# An antibody Fv against a Lachnospiraceae GNAT acetyltransferase

An aspartate on one of the target's helices stood out at this site, touched by four side chains of the starting antibody. The target was a GNAT family acetyltransferase from unclassified Lachnospiraceae, possibly a single domain of it. All structures were models, and every binding verdict was predicted from their interface scores rather than measured.

Target sequence: MTKREDLLSLGFYERSPYTGSDGQMRYRIAKEEDKEAGTKELVCTIWPGPYSFDHTDDTQKITFRADFSEDGMNEIITWLNQKSDDYQDNPAYGIHD

Starting Fv: VH: QVQLVESGGGVVQPGRSLRLSCAASGFTLSNYNMHWVRQAPGKGLEWVAVILKVWGKTYYTDSVKGRFTISRDNSKNTLYLQMNTLRAEDTAVYYCARSNGGDSRKSDGDMAVWGKGTTVTVSS VL: DIQMTQSPSSLSASVGDRVTITCRASQSVEFFLNWYQQKPGKAPKLLIYAAKNLESGVPSRFSGSGSGTDFTLTISSLQPEDFATYYCQQVLKYPLTFGGGTKVEIK

Co-folded model of the target and the binder:
């Protein structure tokens, strides 16, 4: 399960994405900003692995968007924990490699 | 345009089997979580089953476990519900529905696309 | 399983009325709560997802609020096309579950 302390401060996300995992579930949290629309969001992407974000086909990815705020981060944590069980027991990991 | 069309409903006796189909067009079915939802005459909505984008993992409501099987055929872009050992309480309109599976900037995980439904009547 | 209790089960209202429908979960569903509209003989239509977000194309007179166990759908000024049955649905845990519905009728 993912907890708030497993994730970085909002200041980190101003400059850089963060990639983590919960068992076999991989996730990436990044800022997306549209200065013309005046929007600033945290975007969380999950995928089953074993490859990195850039080497995983987009068809394996699901995203969740929240406001760039502590409330938004807490929504992301809730969503990650809701999805966690769906991403465990990947058949590929059940085989030798 | 995105569309879901159910078929295969009918009148059957208790204990018999029936297979529902849901033909998808305008999108690749295996890129989304796909659901069956039913509605008995004059009653509310009841979620029946899902097949997930991730590995085709499935979940069912308790009343249908062991009797119903959700599946998909990606070559035909079609969702199925195999209904075995049918009971009178399975009488309903059956809808297929698509959860929004992450191809937009906003995830909703929610059933935004529905078919028109197909009617199953289980009676002696 | 998480039970969803809607109230009222039915109501009568006039065009222009403010309508409030409530939904209570038997345990916290956090923000994983949807609202649907259904007209007779038609498939349900998603109105609100994640408790408060309007689905694309849904009029701004619809709004959702709440978190945890208590949720509200509000229609700020009822229109003739809003006479329908409304369902809440939790999407936190399988089996996904709907409320019993609220029928909104012409007064």
């Amino acid at each position: 399960m993912t907890k708030r302390e497993d994730l970085l401060s909002l200041g980190f996300y101003e400059r850089s994405p963060y990639t983590g995992s919960d068992g076999q579930m991989r996730y990436r949290i990044a800022k997306e900003e549209d200065k013309e629309a005046g929007t600033k969001e945290l975007v969380c992407t999950i995928w089953p692995g074993p490859y990195s974000f850039d080497h995983t086909d987009d068809t394996q990815k699901i995203t969740f968007r929240a406001d760039f705020s502590e409330d938004g981060m807490n929504e992301i944590i809730t969503w990650l924990n809701q999805k966690s069980d769906d991403y465990q027991d990947n058949p590929a990991y059940g085989i030798h490699d | 345009q995105v569309q879901l069309v159910e078929s295969g409903g009918g009148v059957v006796q208790p204990g018999r089997s029936l297979r529902l189909s849901c033909a998808a067009s305008g999108f690749t079915l295996s890129n989304y979580n796909m659901h069956w939802v039913r509605q008995a005459p004059g009653k509310g909505l009841e979620w029946v089953a899902v097949i997930l984008k991730v590995w085709g993992k499935t979940y069912y409501t308790d009343s249908v476990k062991g009797r119903f099987t959700i599946s998909r055929d990606n070559s035909k872009n079609t969702l199925y519900l195999q209904m075995n050992t049918l009971r009178a309480e399975d009488t309903a309109v059956y809808y297929c529905a698509r959860s929004n599976g992450g191809d937009s900037r906003k995830s909703d995980g929610d059933m935004a696309v529905w078919g028109k439904g197909t009617t199953v009547t289980v009676s002696s | 399983d998480i039970q969803m209790t809607q109230s009222p089960s039915s109501l009568s209202a006039s065009v222009g009325d403010r309508v409030t429908i409530t939904c209570r979960a038997s345990q916290s569903v956090e923000f994983f709560l949807n609202w649907y509209q259904q007209k007779p003989g038609k498939a349900p239509k998603l109105l609100i997802y994640a408790a408060k977000n309007l689905e694309s194309g849904v009029p701004s007179r619809f709004s959702g609020s709440g978190s945890g166990t208590d949720f509200t759908l509000t229609i700020s000024s009822l229109q003739p096309e809003d006479f329908a049955t409304y369902y809440c649905q939790q999407v936190l845990k399988y089996p996904l579950t709907f409320g019993g519905g609220t029928k909104v009728e012409i007064k």

H: and L: mark the binder's heavy and light chains, numbered sequentially along each, and unprefixed residues belong to the target. The aspartate was D86, contacted by H:L52, H:V54, H:K57 and H:Y59 of CDR-H2. Nearby, H:W55 lay across P48 and the stretch from Y87 to P91. The light chain covered the helical face from E75 to Q82, while CDR-H3 reached the strand residue R65. Each trial applied its swaps to the baseline, the best design up to that point.

## Trial 1: CDR-H2 and CDR-L1

With H:K57Q + H:Y59I + L:E30D, predicted binding was much weaker. H:K57 had hydrogen-bonded to the D85 backbone, H:Y59 to D86, and L:E30 to T78. The variant could not be placed reliably, perhaps because all three side chains became shorter and isoleucine cannot donate a side-chain hydrogen bond.

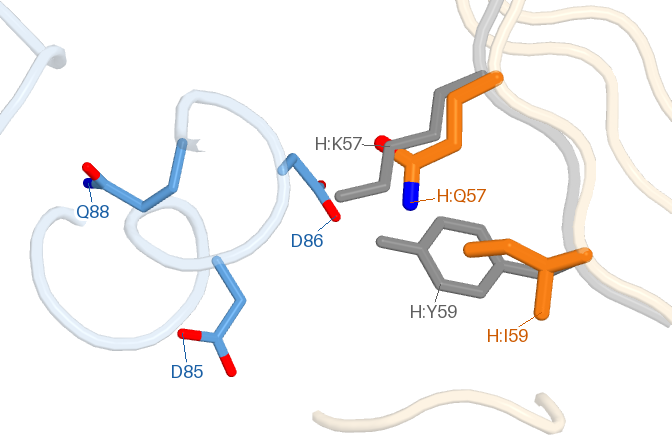
H:K57Q and H:Y59I overlaid on the earlier pose near D85, D86 and Q88, with old side chains gray, new ones orange and target residues blue. Here and below, any dashes link polar atoms that lie close in one sampled model; only those that persist from model to model count as bonds in the text.

## Trial 2: CDR-H2 and CDR-H3

H:V54A + H:R105G was inferior by the score. The valine had packed against D86 and Y87, and the arginine had made a backbone hydrogen bond to R65. Neither small replacement held a steady contact, and H:W55 lost P48, suggesting that trimming the loops loosened their fit.

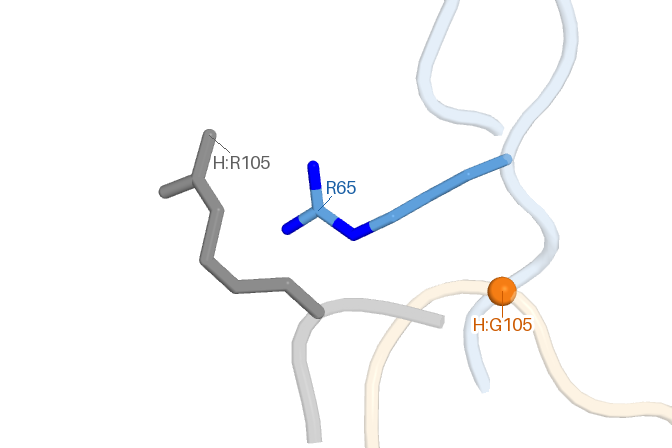
H:R105G near R65, with the old binder overlaid on the new pose.

## Trial 3: CDR-H2 and CDR-L1

Computed binding fell sharply for H:W55Q + L:F31S. The tryptophan had covered P48 and Y87 through P91, and the phenylalanine had rested on F64, E75 and T78. No dependable pose emerged, plausibly because smaller polar groups could not replace two broad aromatic surfaces.

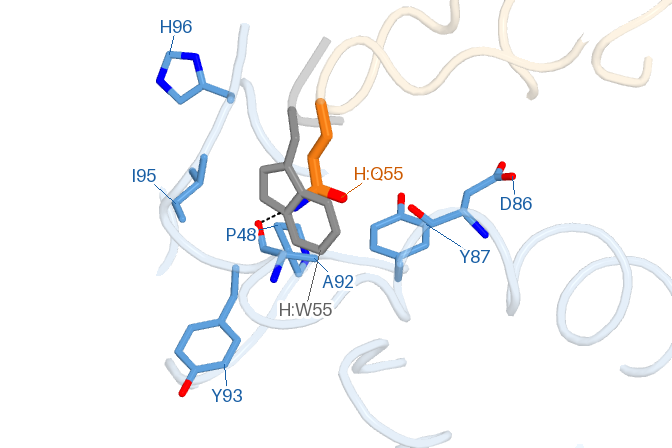
H:W55Q beside P48, D86 and Y87.

## Trial 4: CDR-H2 and CDR-L3

H:W55Y + L:Y94H left predicted binding about level, and the baseline stayed. H:Y55 kept the packing on P48, Y87 and N90 and added a hydrogen bond to the Y87 backbone. Position L:94 only grazed D86 with either residue. A smaller aromatic ring apparently could do much of the tryptophan's work.

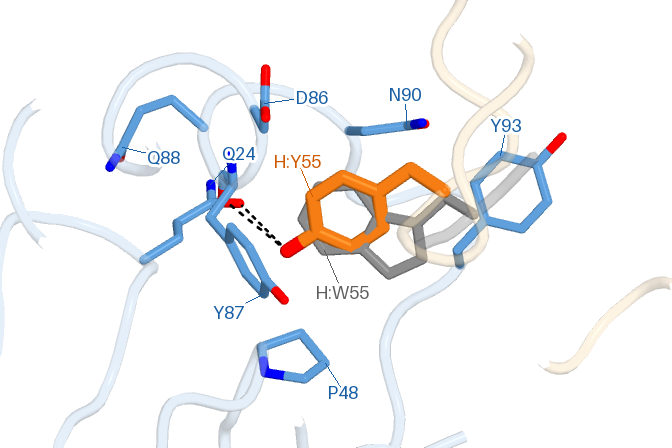
H:W55Y among P48, Y87, Q88 and N90.

## Trial 5: CDR-H2 and CDR-H3

H:L52R + H:G101Q was expected to hurt badly. Arginine kept the leucine's packing on D86 and added a salt bridge to it, but also came close to the positive K83. Repulsion and the cost of burying a charge may have outweighed the bridge. H:Q101 merely brushed K61, where glycine had brushed K61 and I62.

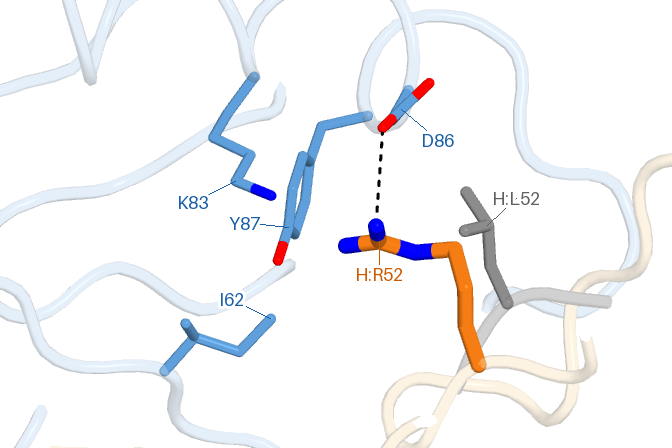
H:L52R near I62, K83, D86 and Y87.

## Trial 6: CDR-H2 and CDR-L1

Computed binding went down with H:L52K + H:V54E + L:F31G. Replacing two hydrophobic residues, H:K52 formed a salt bridge with D86 and H:E54 with K83, yet each also lay near the like charge of that pair. L:G31 lost the ring's packing on F64, E75 and T78. The pose shifted, gaining salt bridges to D89 and E41 while H:K53 and H:K57 lost hydrogen bonds to the target backbone. The added ion pairs seemingly did not repay these losses.

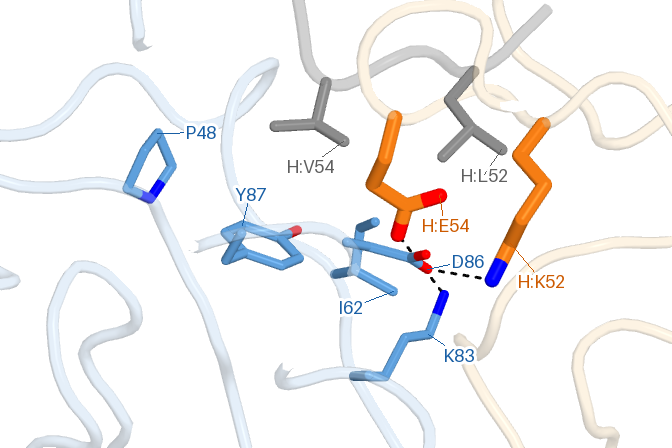
H:V54E and H:L52K around I62, K83, D86 and Y87.

## Trial 7: CDR-H2, CDR-H3 and CDR-L3

H:L52E + H:R105A + L:Y94W was far inferior by the score. Previously H:L52 had packed on D86, L:Y94 had grazed it, and H:R105 had bonded to R65 through the backbone. Placing glutamate beside D86 was a plausible cause, but without a trustworthy pose the contacts could not confirm it.

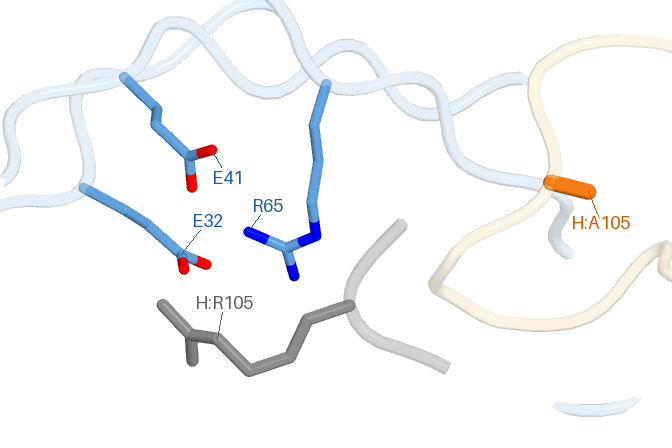
H:R105A overlaid on the earlier pose near E32, E41 and R65.

## Trial 8: CDR-L1 and CDR-L3

Predicted binding was weaker for L:F31R + L:L92T. L:R31 exchanged packing on F64, E75 and T78 for a salt bridge with E75. L:T92 exchanged packing on Q82 for a backbone hydrogen bond, and L:F32 also came off Q82. Although the heavy chain gained contacts, the helical face appeared to prefer close packing to these polar substitutes.

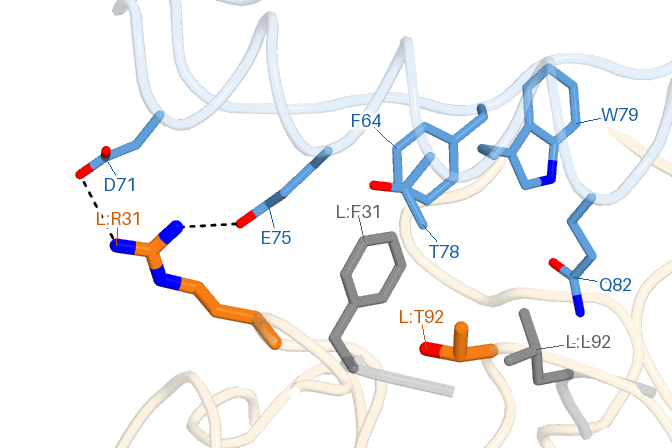
L:F31R and L:L92T facing F64, E75, T78 and Q82.

## Trial 9: CDR-H2 and CDR-H3

For H:L52R + H:G101N, computed binding dropped steeply. H:N101 packed on I62, which glycine had hardly reached, and H:R52 again bridged to D86 while sitting near K83. Two large losses now shared this arginine, making it the likelier culprit, although it was never tested alone.

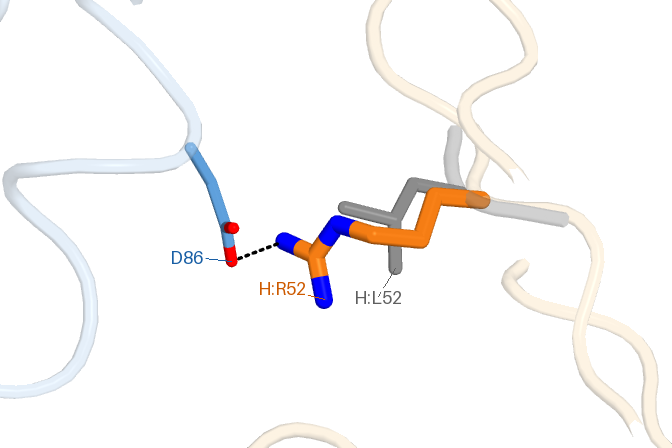
H:L52R next to D86.

## Trial 10: CDR-L1

L:E30L + L:F32R made predicted binding far weaker. L:E30 had hydrogen-bonded to T78, and L:F32 had packed on T78, W79 and Q82. The model found no convincing placement. Leucine could not keep that hydrogen bond, and a flexible, charged arginine probably fitted poorly against W79.

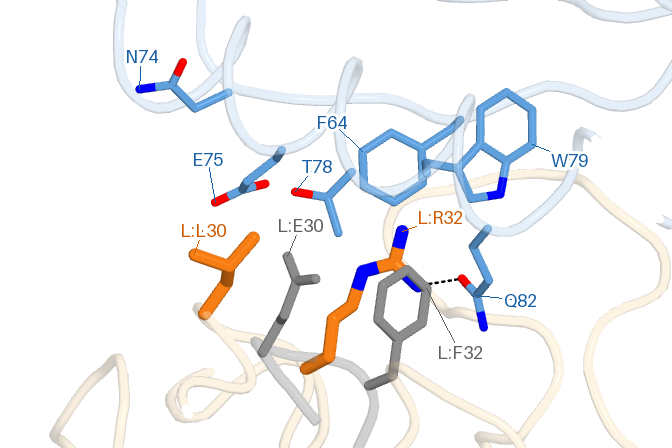
L:F32R and L:E30L near T78, W79 and Q82.

## Trial 11: CDR-H3

H:D103Y + H:R105Y was superior by the score and became the baseline. H:Y105 packed on R65 in place of the earlier backbone hydrogen bond. Aromatic rings can lie favorably along an arginine, and removing a positive charge beside R65 may also have helped. Position H:103 had no steady contact before or after, so its share was unexplained.

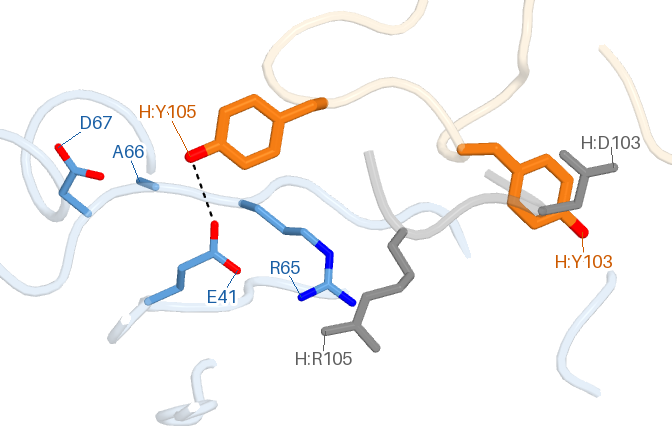
H:R105Y and H:D103Y near E41, R65 and D67, with the old binder overlaid on the new pose.

## Trial 12: CDR-H2, CDR-H3 and CDR-L3

H:L52F + H:S107K + L:L92I was expected to hurt severely. The two leucines had packed on D86 and Q82 respectively, and H:S107 had just reached F64. Larger side chains at H:52 and H:107 may have crowded the interface, but no reliable pose was available to show it.

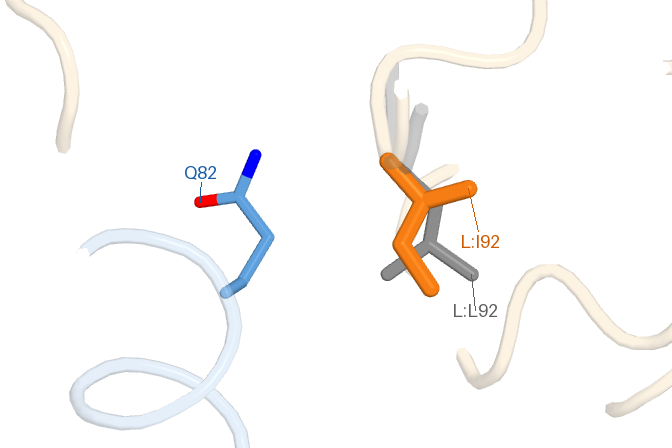
L:L92I beside Q82.

## Trial 13: CDR-H3 and CDR-L3

Computed binding declined with H:G101Y + H:K106R + L:Y94D. In this baseline H:K106 packed on F64 and formed a salt bridge with E75, whereas arginine only skimmed F64 despite carrying the same charge. L:D94 lost a faint contact with D86, H:V54 lost P48, and H:W55 lost Q24. Firmer packing of H:Y101 on I62 apparently could not compensate.

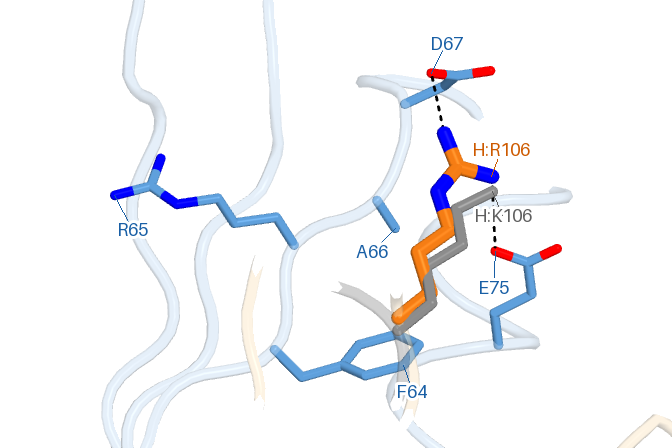
H:K106R near F64, R65 and E75.

## Trial 14: CDR-H3 and CDR-L3

Predicted binding was stronger with H:G101D + L:L92Y, and both swaps were carried forward. L:Y92 kept the packing on Q82 and added a backbone hydrogen bond, whereas threonine in trial 8 had offered only the bond. That combination may explain the gain, though the swaps were not separated. H:D101 gave up a faint touch on I62, and L:E30 lost its hydrogen bond to T78.

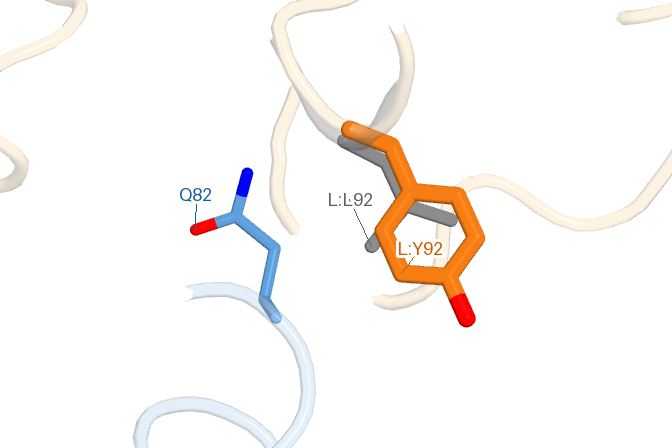
L:L92Y beside Q82.

## Trial 15: CDR-H2 and CDR-L1

H:V54H + L:F31H was markedly inferior by the score. H:V54 had been packing on P48 and Y87, and L:F31 on F64, E75 and T78. The variant's placement was uncertain. Histidine may have been too polar for these largely nonpolar contacts, even where it preserved a ring.

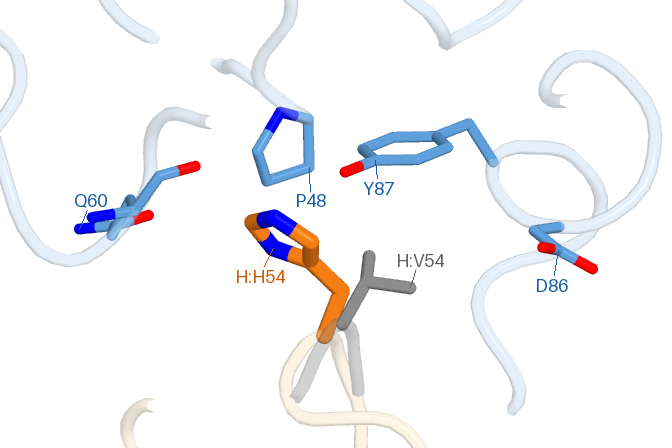
H:V54H overlaid on the earlier pose near P48, D86 and Y87.

## Trial 16: CDR-H2 and CDR-L1

H:Y59F + L:F32W lowered computed binding. Without its hydroxyl, H:F59 lost the hydrogen bond to D86 and packed on D85, while L:Y94 took up a bond to D86. L:W32 kept the phenylalanine's packing and added a hydrogen bond to T78. However, L:F31 lost F64, L:Y92 lost its bond to Q82, and H:N31 left T59, hinting that the larger ring disturbed the fit.

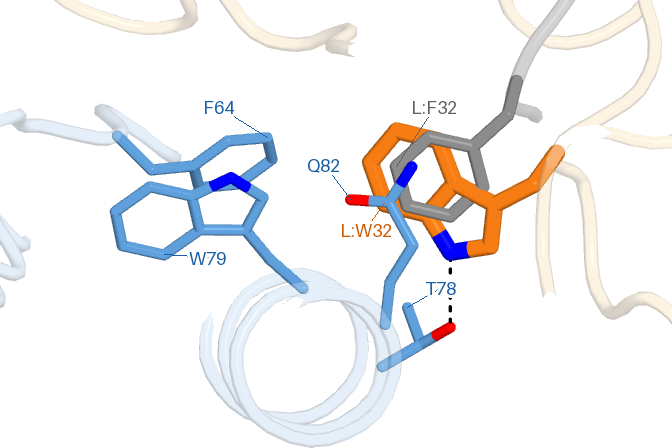
L:F32W against T78, W79 and Q82.

## Trial 17: CDR-H3 and CDR-L1

With H:D108A + L:F32H, predicted binding was much weaker. Alanine removed the carboxylate that had formed a salt bridge with K83, and histidine put a smaller, more polar ring where phenylalanine had met T78, W79 and Q82. No credible pose resulted, and either change could have been responsible.

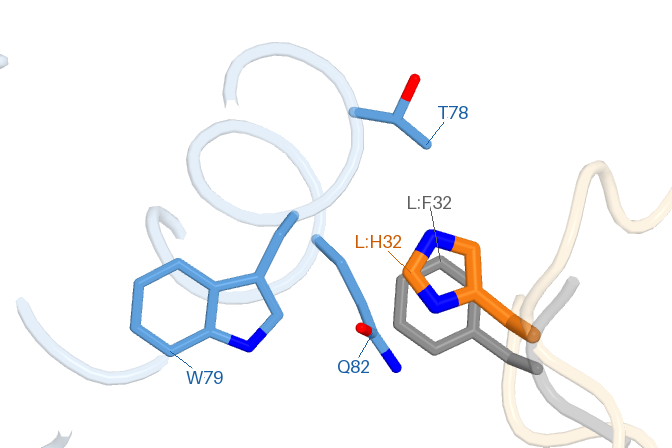
L:F32H near T78, W79 and Q82.

## Trial 18: CDR-H2, CDR-H3 and CDR-L2

Computed binding went up with H:K53L + H:Y105W + L:N53R, which became the baseline. L:N53 had made no steady contact, but arginine packed on F64, hydrogen-bonded to the R65 backbone and formed a salt bridge with E75. H:W105 traded packing on R65 for packing on T63 and a backbone hydrogen bond to R65. H:L53 rested on Q60, giving up lysine's contact with I62 and its bonds to the T59 and K61 backbone.

Elsewhere, H:D101 replaced H:D108 as the partner of K83, and H:W55 and H:K57 lost Q88. Unlike the arginine in trial 8, L:R53 reached E75 with L:F31 still in place, which may have mattered, though no swap was isolated.

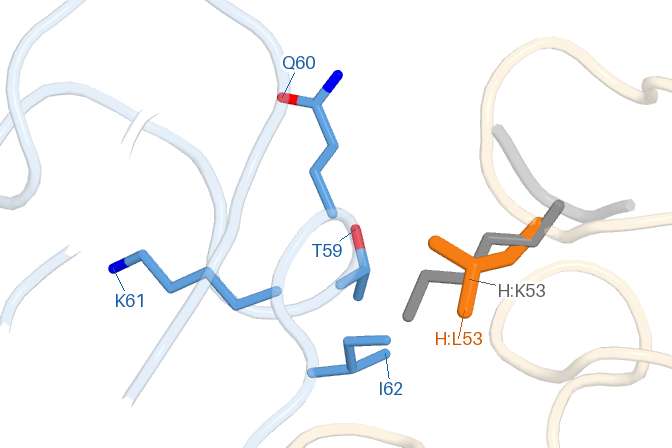
H:K53L near T59, Q60, K61 and I62.

## The final design

The design from trial 18 was the best overall, with a confidently modelled interface and far stronger predicted binding than the start. It carried H:K53L + H:G101D + H:D103Y + H:R105W + L:N53R + L:L92Y. By then H:Y103, initially without a steady partner, packed on T45, D58, K61 and T63 and made a backbone-to-backbone hydrogen bond with K61.

Final Fv: VH: QVQLVESGGGVVQPGRSLRLSCAASGFTLSNYNMHWVRQAPGKGLEWVAVILLVWGKTYYTDSVKGRFTISRDNSKNTLYLQMNTLRAEDTAVYYCARSNDGYSWKSDGDMAVWGKGTTVTVSS VL: DIQMTQSPSSLSASVGDRVTITCRASQSVEFFLNWYQQKPGKAPKLLIYAAKRLESGVPSRFSGSGSGTDFTLTISSLQPEDFATYYCQQVYKYPLTFGGGTKVEIK

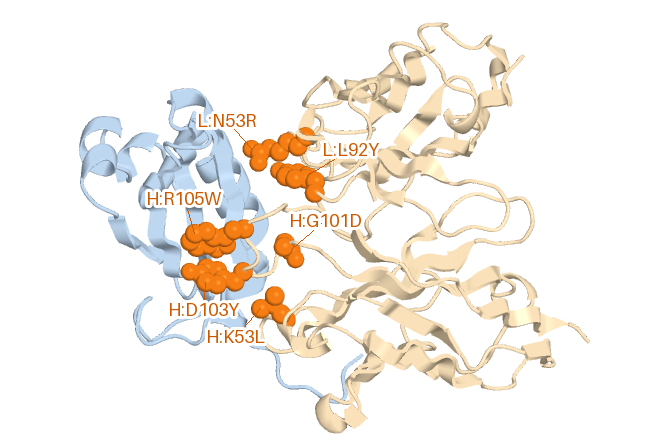
The whole final complex, with the target pale blue, the binder pale orange and side chains that differ from the start as orange spheres.

## What this target wants

Every trial combined swaps, so these preferences are inferences. The predictions favored aromatic cover in three places: tryptophan or tyrosine at H:55 over P48 and Y87, supported by H:V54; H:Y103 and H:W105 along the K61 to R65 strand; and L:F31, L:F32 and L:Y92 over F64 and the helix from E75 to Q82.

Around D86, they favored compact, neutral H:L52, a hydrogen-bonding hydroxyl from H:Y59, and H:K57 reaching the D85 backbone. Charges fared best when added without giving up packing, as with L:R53 at E75 and H:D101 at K83.

The predictions argued against charged or bulkier residues at H:52, where K83 and D86 lie close enough that a charge attracted by one can be repelled by the other. They also disfavored shrinking H:V54 or making it polar, and exchanging the light-chain phenylalanines for small, polar or charged side chains, even when a salt bridge came in return.